# Reshaping an antibody Fv against GrpB

The target is a GrpB protein from Bacillota, possibly a single domain of it: MPGLCAKPIIDILLVVKDSADESAYVPDLEEDGYTLRIREPDWFQHRLFKGPDTDINLHVFSKGSSEIDRMLRFRNWLRINHSDRDKYANVKRNLAHRKWKHVQDYADAKGSIVQEIMGRANVVNEKKG

The starting binder is an antibody Fv: VH: EVQLQQSGPGLVKPSQTLSLTCAISGDSINSILARWNWIRQSPSRGLEWLGRTGRRSSWSNDYAVSVKSRITINPDTSKNQFSLQLNSVTPEDTAVYYCARLSVVIILNGEPDDFHVWGQGTMVTVSS VL: QAVVTQPASVSGSPGQSITISCTGTSSDDGEFNFFSWYQQHPGKAPKLIIYEDSQRPSGISYRFSGSKSGNTASLTISGLQAEDEANYYCSSYDFKISFGGGTKVTVL

Modelled complex:
Amino acid sequence: MPGLCAKPIIDILLVVKDSADESAYVPDLEEDGYTLRIREPDWFQHRLFKGPDTDINLHVFSKGSSEIDRMLRFRNWLRINHSDRDKYANVKRNLAHRKWKHVQDYADAKGSIVQEIMGRANVVNEKKG
Amino acid sequence: EVQLQQSGPGLVKPSQTLSLTCAISGDSINSILARWNWIRQSPSRGLEWLGRTGRRSSWSNDYAVSVKSRITINPDTSKNQFSLQLNSVTPEDTAVYYCARLSVVIILNGEPDDFHVWGQGTMVTVSS
Amino acid sequence: QAVVTQPASVSGSPGQSITISCTGTSSDDGEFNFFSWYQQHPGKAPKLIIYEDSQRPSGISYRFSGSKSGNTASLTISGLQAEDEANYYCSSYDFKISFGGGTKVTVL
């Protein structure tokens, strides 16, 4: 299915001292052309910014957040596991064909494949470690 | 695959300007995820970061204090390349010069990424 | 600008493990720091062997491992081989890049 994919969205991570302290970092991001789009105080004080003229999602988390470690383990596993990378891409593509009222409903629907893949990643890491 | 190809003269006379060019293939110089760096290496100073250029909403440059008064790094978007100019060189500027694509952001996507790509190096001798 | 410090030399016998430490401080306040490690043989460009503290690029042997505790990064080479004899540089990632002075690894 070459050429079928939508333009890729690039997700990047910014780690700050305290993501709830927006005055410490939001003005600098806005000067660089980022726009705050999502604020999730009940989920690791997460903030999401959209980039200026590309499909960039900038995720902000506080230093020490356990979500940072989880995201990096998931990413690192996908980089070395072609099968799970393809499976994840296929699930994401199927979810993108559907209409979602809220971003959270999309995130919940992805949760099952993420949990499955993380289960495999954790078993392999235990054997190596 | 991202590759960096350097070009420029290997001999420069004292007080003149060192000028090098780095051509980019497999990526765009306009990538907001990358920074385009110049680094040099000499026996006396080891590896020394000189500076970088990169695009966000606009172009920005950062230079090492040791060379800030003499250095210019310019992007050339039409040729997908970037250059180094170092003015008023002395024999202490004799070094191997490298260009490098280095990222300052953490990318969360699971696709493999070539964060740290170096050019082949250019030996520049400053001598009369 | 950050300053990173590493030993000038480390030696080991074939088949042993060696560890190179790299201690850095950032001149910038409170930013998240990553360490990278480069291997350089004479006459060649530096080659990235560890990034983001512990990640190996594709094609790098599993004998190379990296770790970080606080502001100290460590590169461990297990199963030391003759071709591991080279200079090794750590670098700290912040807004500016700082390189250590290099560590010459000698295989006895």

Binder residues carry H: or L: for the heavy or light chain, target residues have no prefix, and numbering runs sequentially along each chain. All structures and outcomes here are computed, and none has been checked by experiment.

At the start, CDR-H3 pairs backbone to backbone with the target strand at D11 and L13 and reaches the helix bearing R75 and R79. CDR-H2 meets the acidic D32 and D53, while the light chain touches V15, R75 and N76. Each trial is compared with the parent, the best design so far.

## The heavy-chain loops

Trial 1 makes the substitutions H:V105M and H:F115L, which are predicted to diminish binding sharply. In the parent, H:V105 only grazes I12 and H:F115 makes no stable contact. The variant cannot be placed reliably, so the cause is uncertain, though valine may suit a strand-like loop better than methionine. The parent stays.

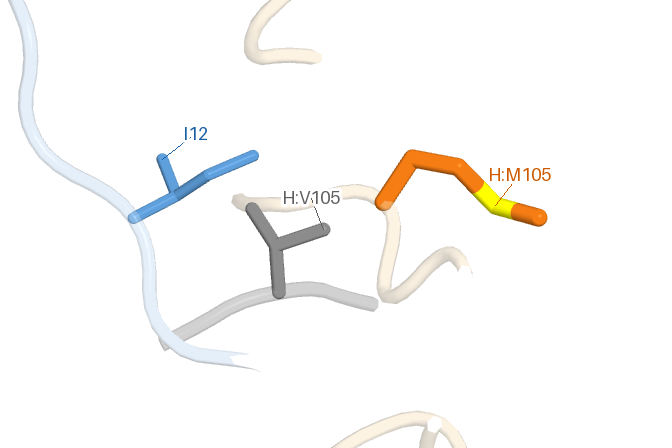
H:V105M near I12, laid onto the parent's pose, with the old side chain gray, the new one orange and the target blue. These views use one predicted model apiece and draw its polar contacts as dashes; the text follows the consensus of the predictions, so the two can differ.

Trial 2, H:W59R with H:V104Y, is favored by the calculation and becomes the parent. Position H:59 has no lasting contact either way, and the new tyrosine just brushes L14, while CDR-H3 loses backbone hydrogen bonds to R79. These contacts do not explain the gain.

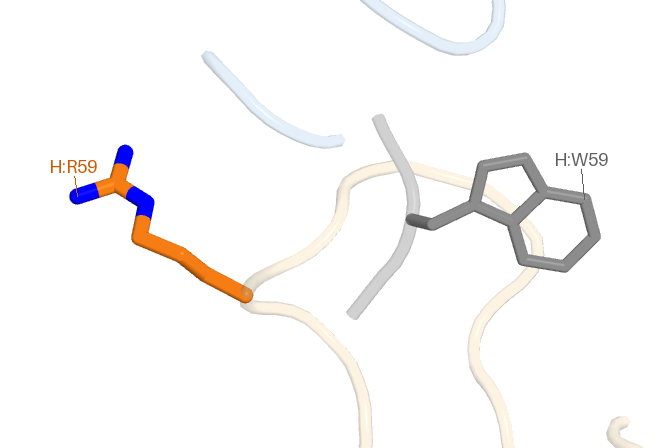
H:W59R, with the old binder laid onto the new pose and no target residue close enough to draw.

In trial 3, H:I32R and H:R56S are predicted to boost binding, and both are carried forward. H:I32 lay against I56, whereas the arginine rests on Y34 and P52, where its long aliphatic stem can cover ring surfaces. H:S56 gives up packing on D32 and only skims E31. Elsewhere, L:E31 and L:N33 pick up K63, so the benefit may be spread across both chains.

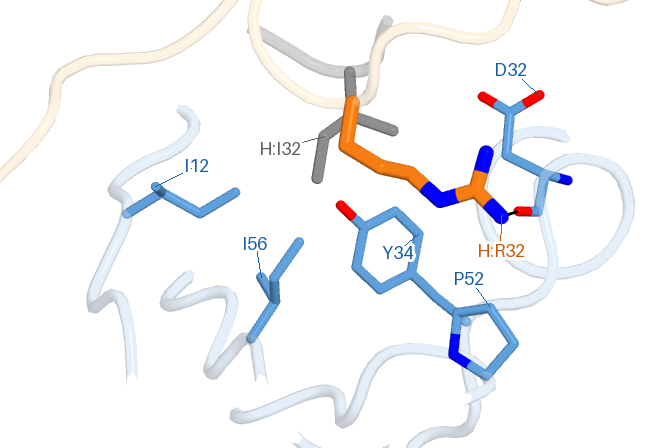
H:I32R with target residues I12, D32, Y34, P52 and I56.

## The central strand and its surroundings

Trial 4 pairs H:L108M with L:Y51Q and is disfavored by the calculation. Methionine keeps the leucine's backbone bond to D11 and its packing on D11, I12, L13 and M71, and adds R75. The shorter glutamine, however, loses the tyrosine's hydrogen bond to R79. The pose shifts and H:N109 lets go of I9 and D11, losses that may outweigh the new contacts.

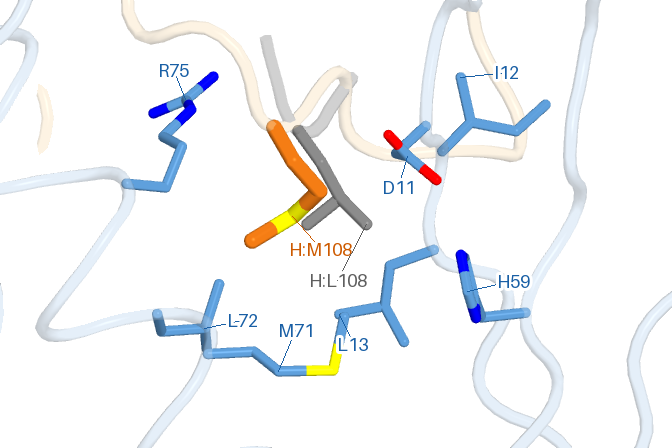
H:L108M among D11, I12, L13, H59, M71, L72 and R75.

H:I107Y and L:F95Q, in trial 5, are predicted to diminish binding. The tyrosine retains the backbone bond to R75 and adds packing on I10 and I12. But L:F95 lay across V16, K17 and K63, and glutamine holds none of them. Losing that nonpolar cover is a plausible cost, as is the loss of the salt bridge from H:R35 to D32.

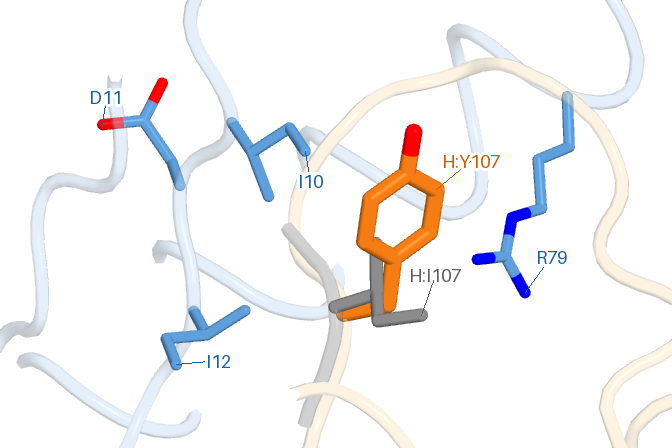
H:I107Y beside I10, D11, I12 and R79.

With H:W36R and H:S60G in trial 6, predicted binding is essentially unchanged, and the parent is kept. Neither position engages the target consistently, before or after.

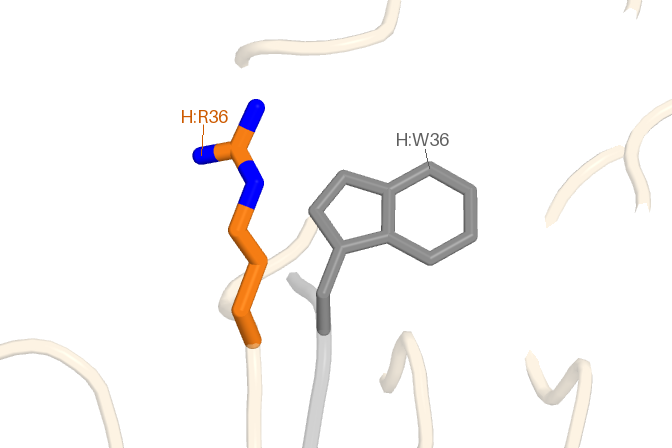
H:W36R, with no target residue near enough to draw.

The calculation strongly disfavors trial 7, which combines H:L33Y, L:F34Y and L:D94T. H:Y33 packs on I10, where leucine merely grazed I12. L:Y34 leaves the phenylalanine's place on L72 and hardly reaches V15, and neutral threonine cannot keep the salt bridge from L:D94 to K63. The pose moves, taking H:R32 off Y34 and P52. Several anchors go at once, so no single substitution can be blamed.

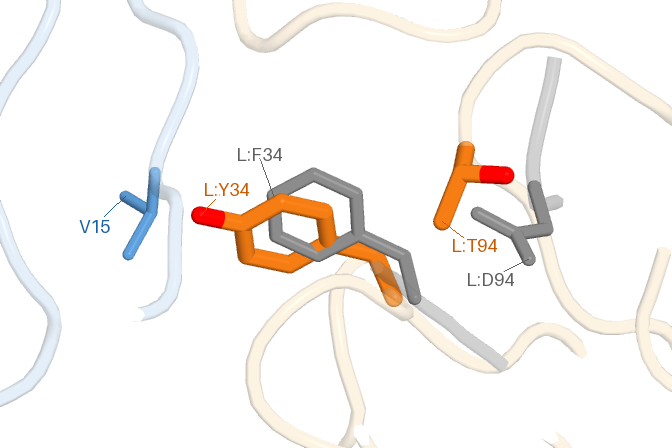
L:F34Y and L:D94T with V15, the old binder laid onto the new pose.

## The K63 loop and the tip of CDR-H3

Trial 8 brings H:F115L, L:F32D and L:N33D, which are predicted to boost binding and form the next parent. L:F32 had no stable partner by this stage, but the aspartate sits against K63 and G64. L:D33 turns simple packing on K63 into a salt bridge, a natural match for lysine. L:E31 loses its bond to K63, while H:S57 and H:S58 gain hydrogen bonds to D28. H:L115 makes no steady contact, and its presence here hints that H:V105M was the problem in trial 1.

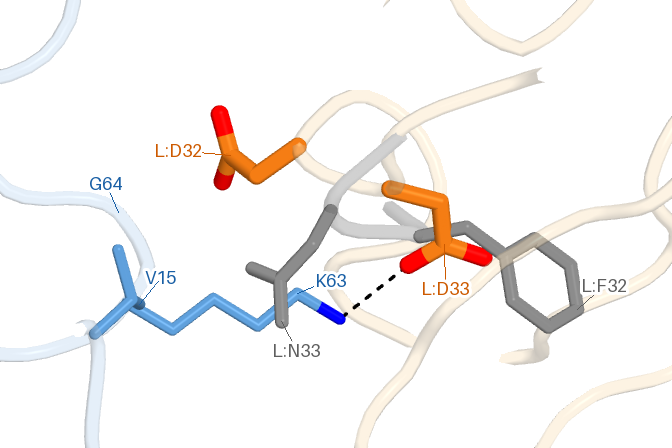
L:N33D and L:F32D near V15, K63 and G64.

A large drop in binding is predicted for trial 9, made of H:I107M, H:G110A and L:D33E. The heavy-chain positions keep their backbone bonds to R75 and R79 and add packing on I10 and L78. Glutamate preserves the charge at L:33 yet loses K63, suggesting that side-chain length matters too. The serine bonds to D28 also disappear.

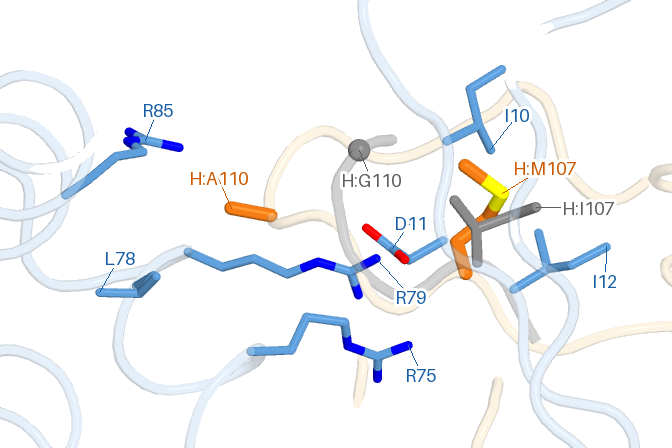
H:I107M and H:G110A with I10, D11, I12, R75, L78, R79 and R85.

Trial 10, H:S56L plus H:L108N, is disfavored by the calculation. Leucine cannot reproduce the hydrogen bond that H:S56 makes to E31 in this parent. Asparagine bonds to D11 and packs on I10 but abandons I12, L13 and M71, and the pose shifts. Polar contacts seem a poor exchange for that hydrophobic patch.

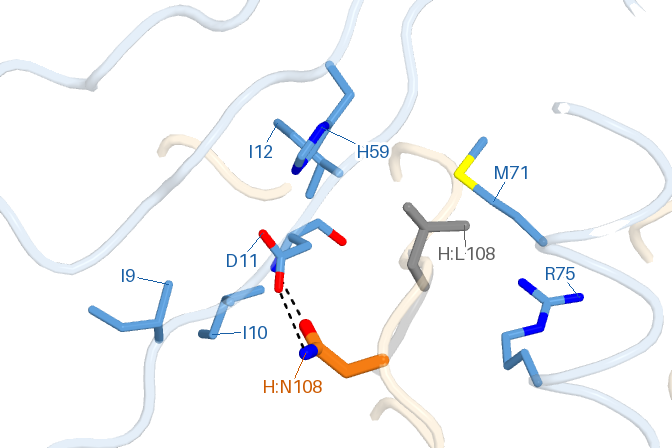
H:L108N among I9, I10, D11, I12, H59, M71 and R75.

In trial 11, H:N109Y and L:F95W are predicted to diminish binding. The compact asparagine hydrogen-bonds to the backbones of I9 and D11 and to the D11 side chain. Tyrosine has only a backbone pairing with D11 in their place and extends toward Y88 and K92. Tryptophan loses the phenylalanine's hold on V15, V16, K17 and K63, so aromatic character alone appears insufficient.

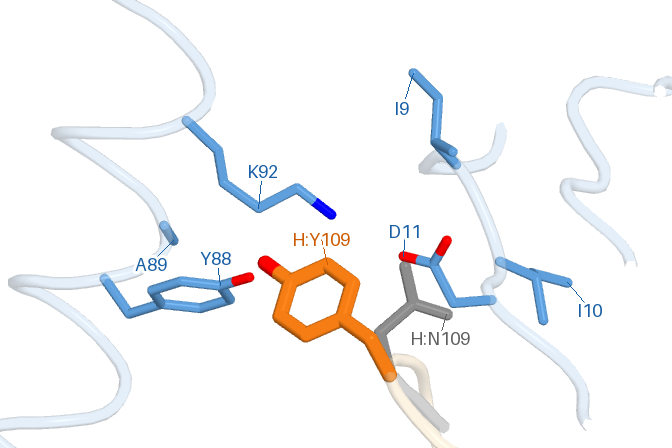
H:N109Y with I9, I10, D11, Y88, A89 and K92.

## The acidic helix and the adjoining strand

H:R55D, H:S56Q and L:F95Y make up trial 12, which the calculation heavily disfavors. No trustworthy pose emerges, so the new contacts are unknown. In the parent, H:R55 packs on D28 and forms a salt bridge with D32, and an aspartate there could be repelled by both. Disturbing the H:S56 bond to E31 or the packing of L:F95 may also contribute.

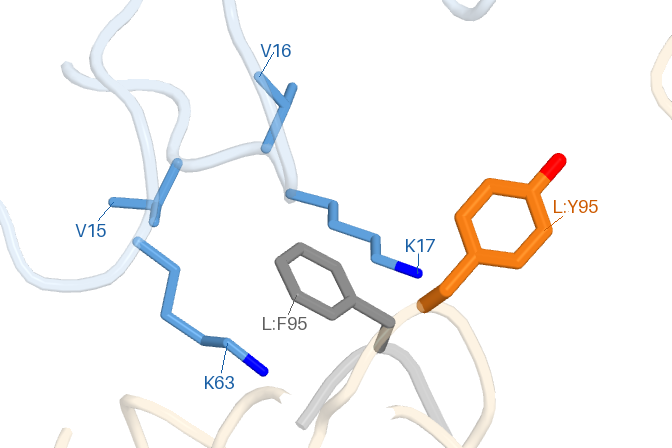
L:F95Y with V15, V16, K17 and K63.

Trial 13 tests H:R32V with H:S57R and is predicted to diminish binding greatly. Valine still packs on Y34 and P52, with a backbone bond to Y34 replacing the arginine's bond to the D32 backbone. H:R57 finds no steady partner despite the nearby acids, whereas serine bonded to D28. The pose shifts and H:R55 and H:S58 also leave D28, suggesting that close fit matters more here than added charge.

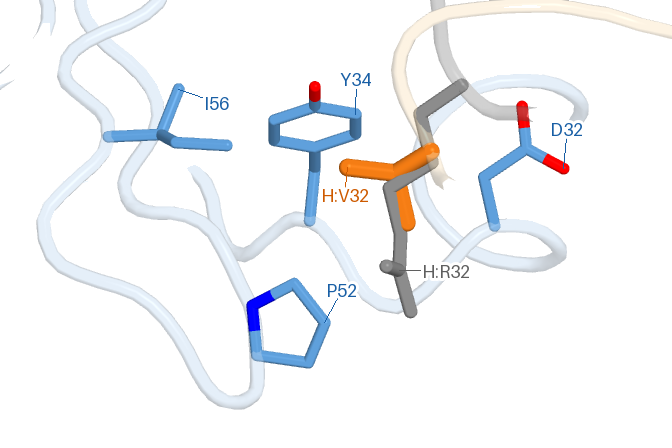
H:R32V near D32, Y34, P52 and I56.

Trial 14, H:S58N with H:L108V, is strongly disfavored by the calculation. Asparagine loses the serine's backbone bond to D28. Valine stays paired with D11 but no longer packs on I12, L13 or M71, probably because it is too short. H:Y104 and H:V105 also come away from L14.

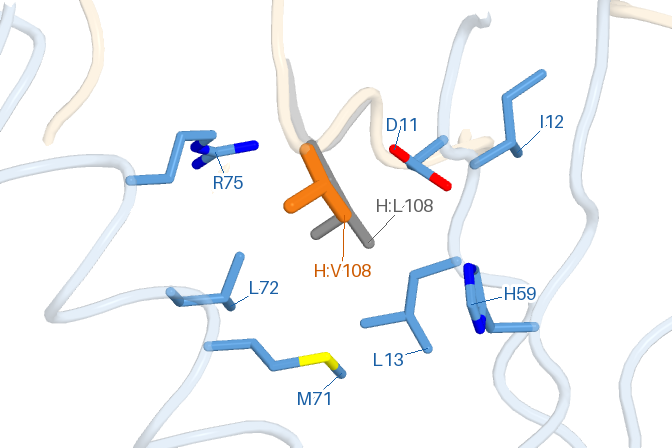
H:L108V among D11, I12, L13, H59, M71, L72 and R75.

## The whole interface

The best design overall comes from trial 8 and carries H:I32R, H:R56S, H:W59R, H:V104Y, H:F115L, L:F32D and L:N33D. It is predicted to bind far better than the start, with a confidently modelled interface.

Its sequence is: VH: EVQLQQSGPGLVKPSQTLSLTCAISGDSINSRLARWNWIRQSPSRGLEWLGRTGRSSSRSNDYAVSVKSRITINPDTSKNQFSLQLNSVTPEDTAVYYCARLSYVIILNGEPDDLHVWGQGTMVTVSS VL: QAVVTQPASVSGSPGQSITISCTGTSSDDGEDDFFSWYQQHPGKAPKLIIYEDSQRPSGISYRFSGSKSGNTASLTISGLQAEDEANYYCSSYDFKISFGGGTKVTVL

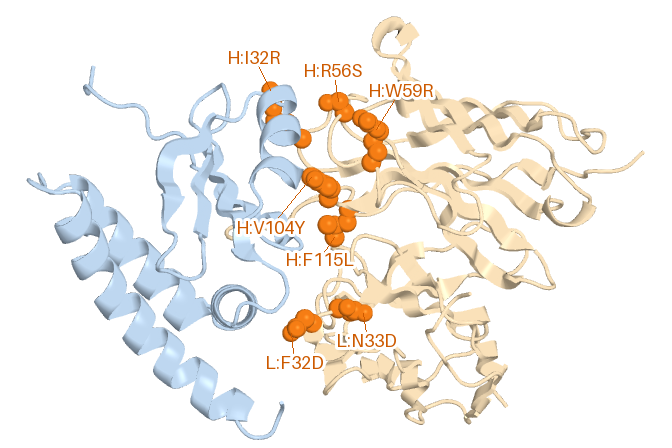
The final complex, with the target pale blue, the binder pale orange and side chains that differ from the start as orange spheres.

Because substitutions were tested in groups, preferences at single positions are inferences. The predictions favor a CDR-H3 that pairs with the D11–L13 strand through H:I106 and H:L108. Leucine at H:108 covers I12, L13 and M71, asparagine at H:109 bonds to I9 and D11, and H:Y104 and H:V105 rest on L14.

At the acidic helix, they favor arginines at H:35 and H:55 for D32, and small serines at H:56 to H:58 for D28 and E31. Nearby, H:R32 lies on Y34 and P52. On the light chain, they favor aspartates at L:32, L:33 and L:94 around K63, and phenylalanines at L:95 for V15–K17 and at L:34 for L72. L:Y51, L:E52 and L:Q55 supply polar partners for R75, N76 and R79.

The calculation disfavors designs that enlarge the serines, reverse the charge at H:55, lengthen L:D33 or replace H:L108 or L:F95, even with similar residues. Extra packing at the CDR-H3 tip never brings a predicted gain when established contacts are lost elsewhere.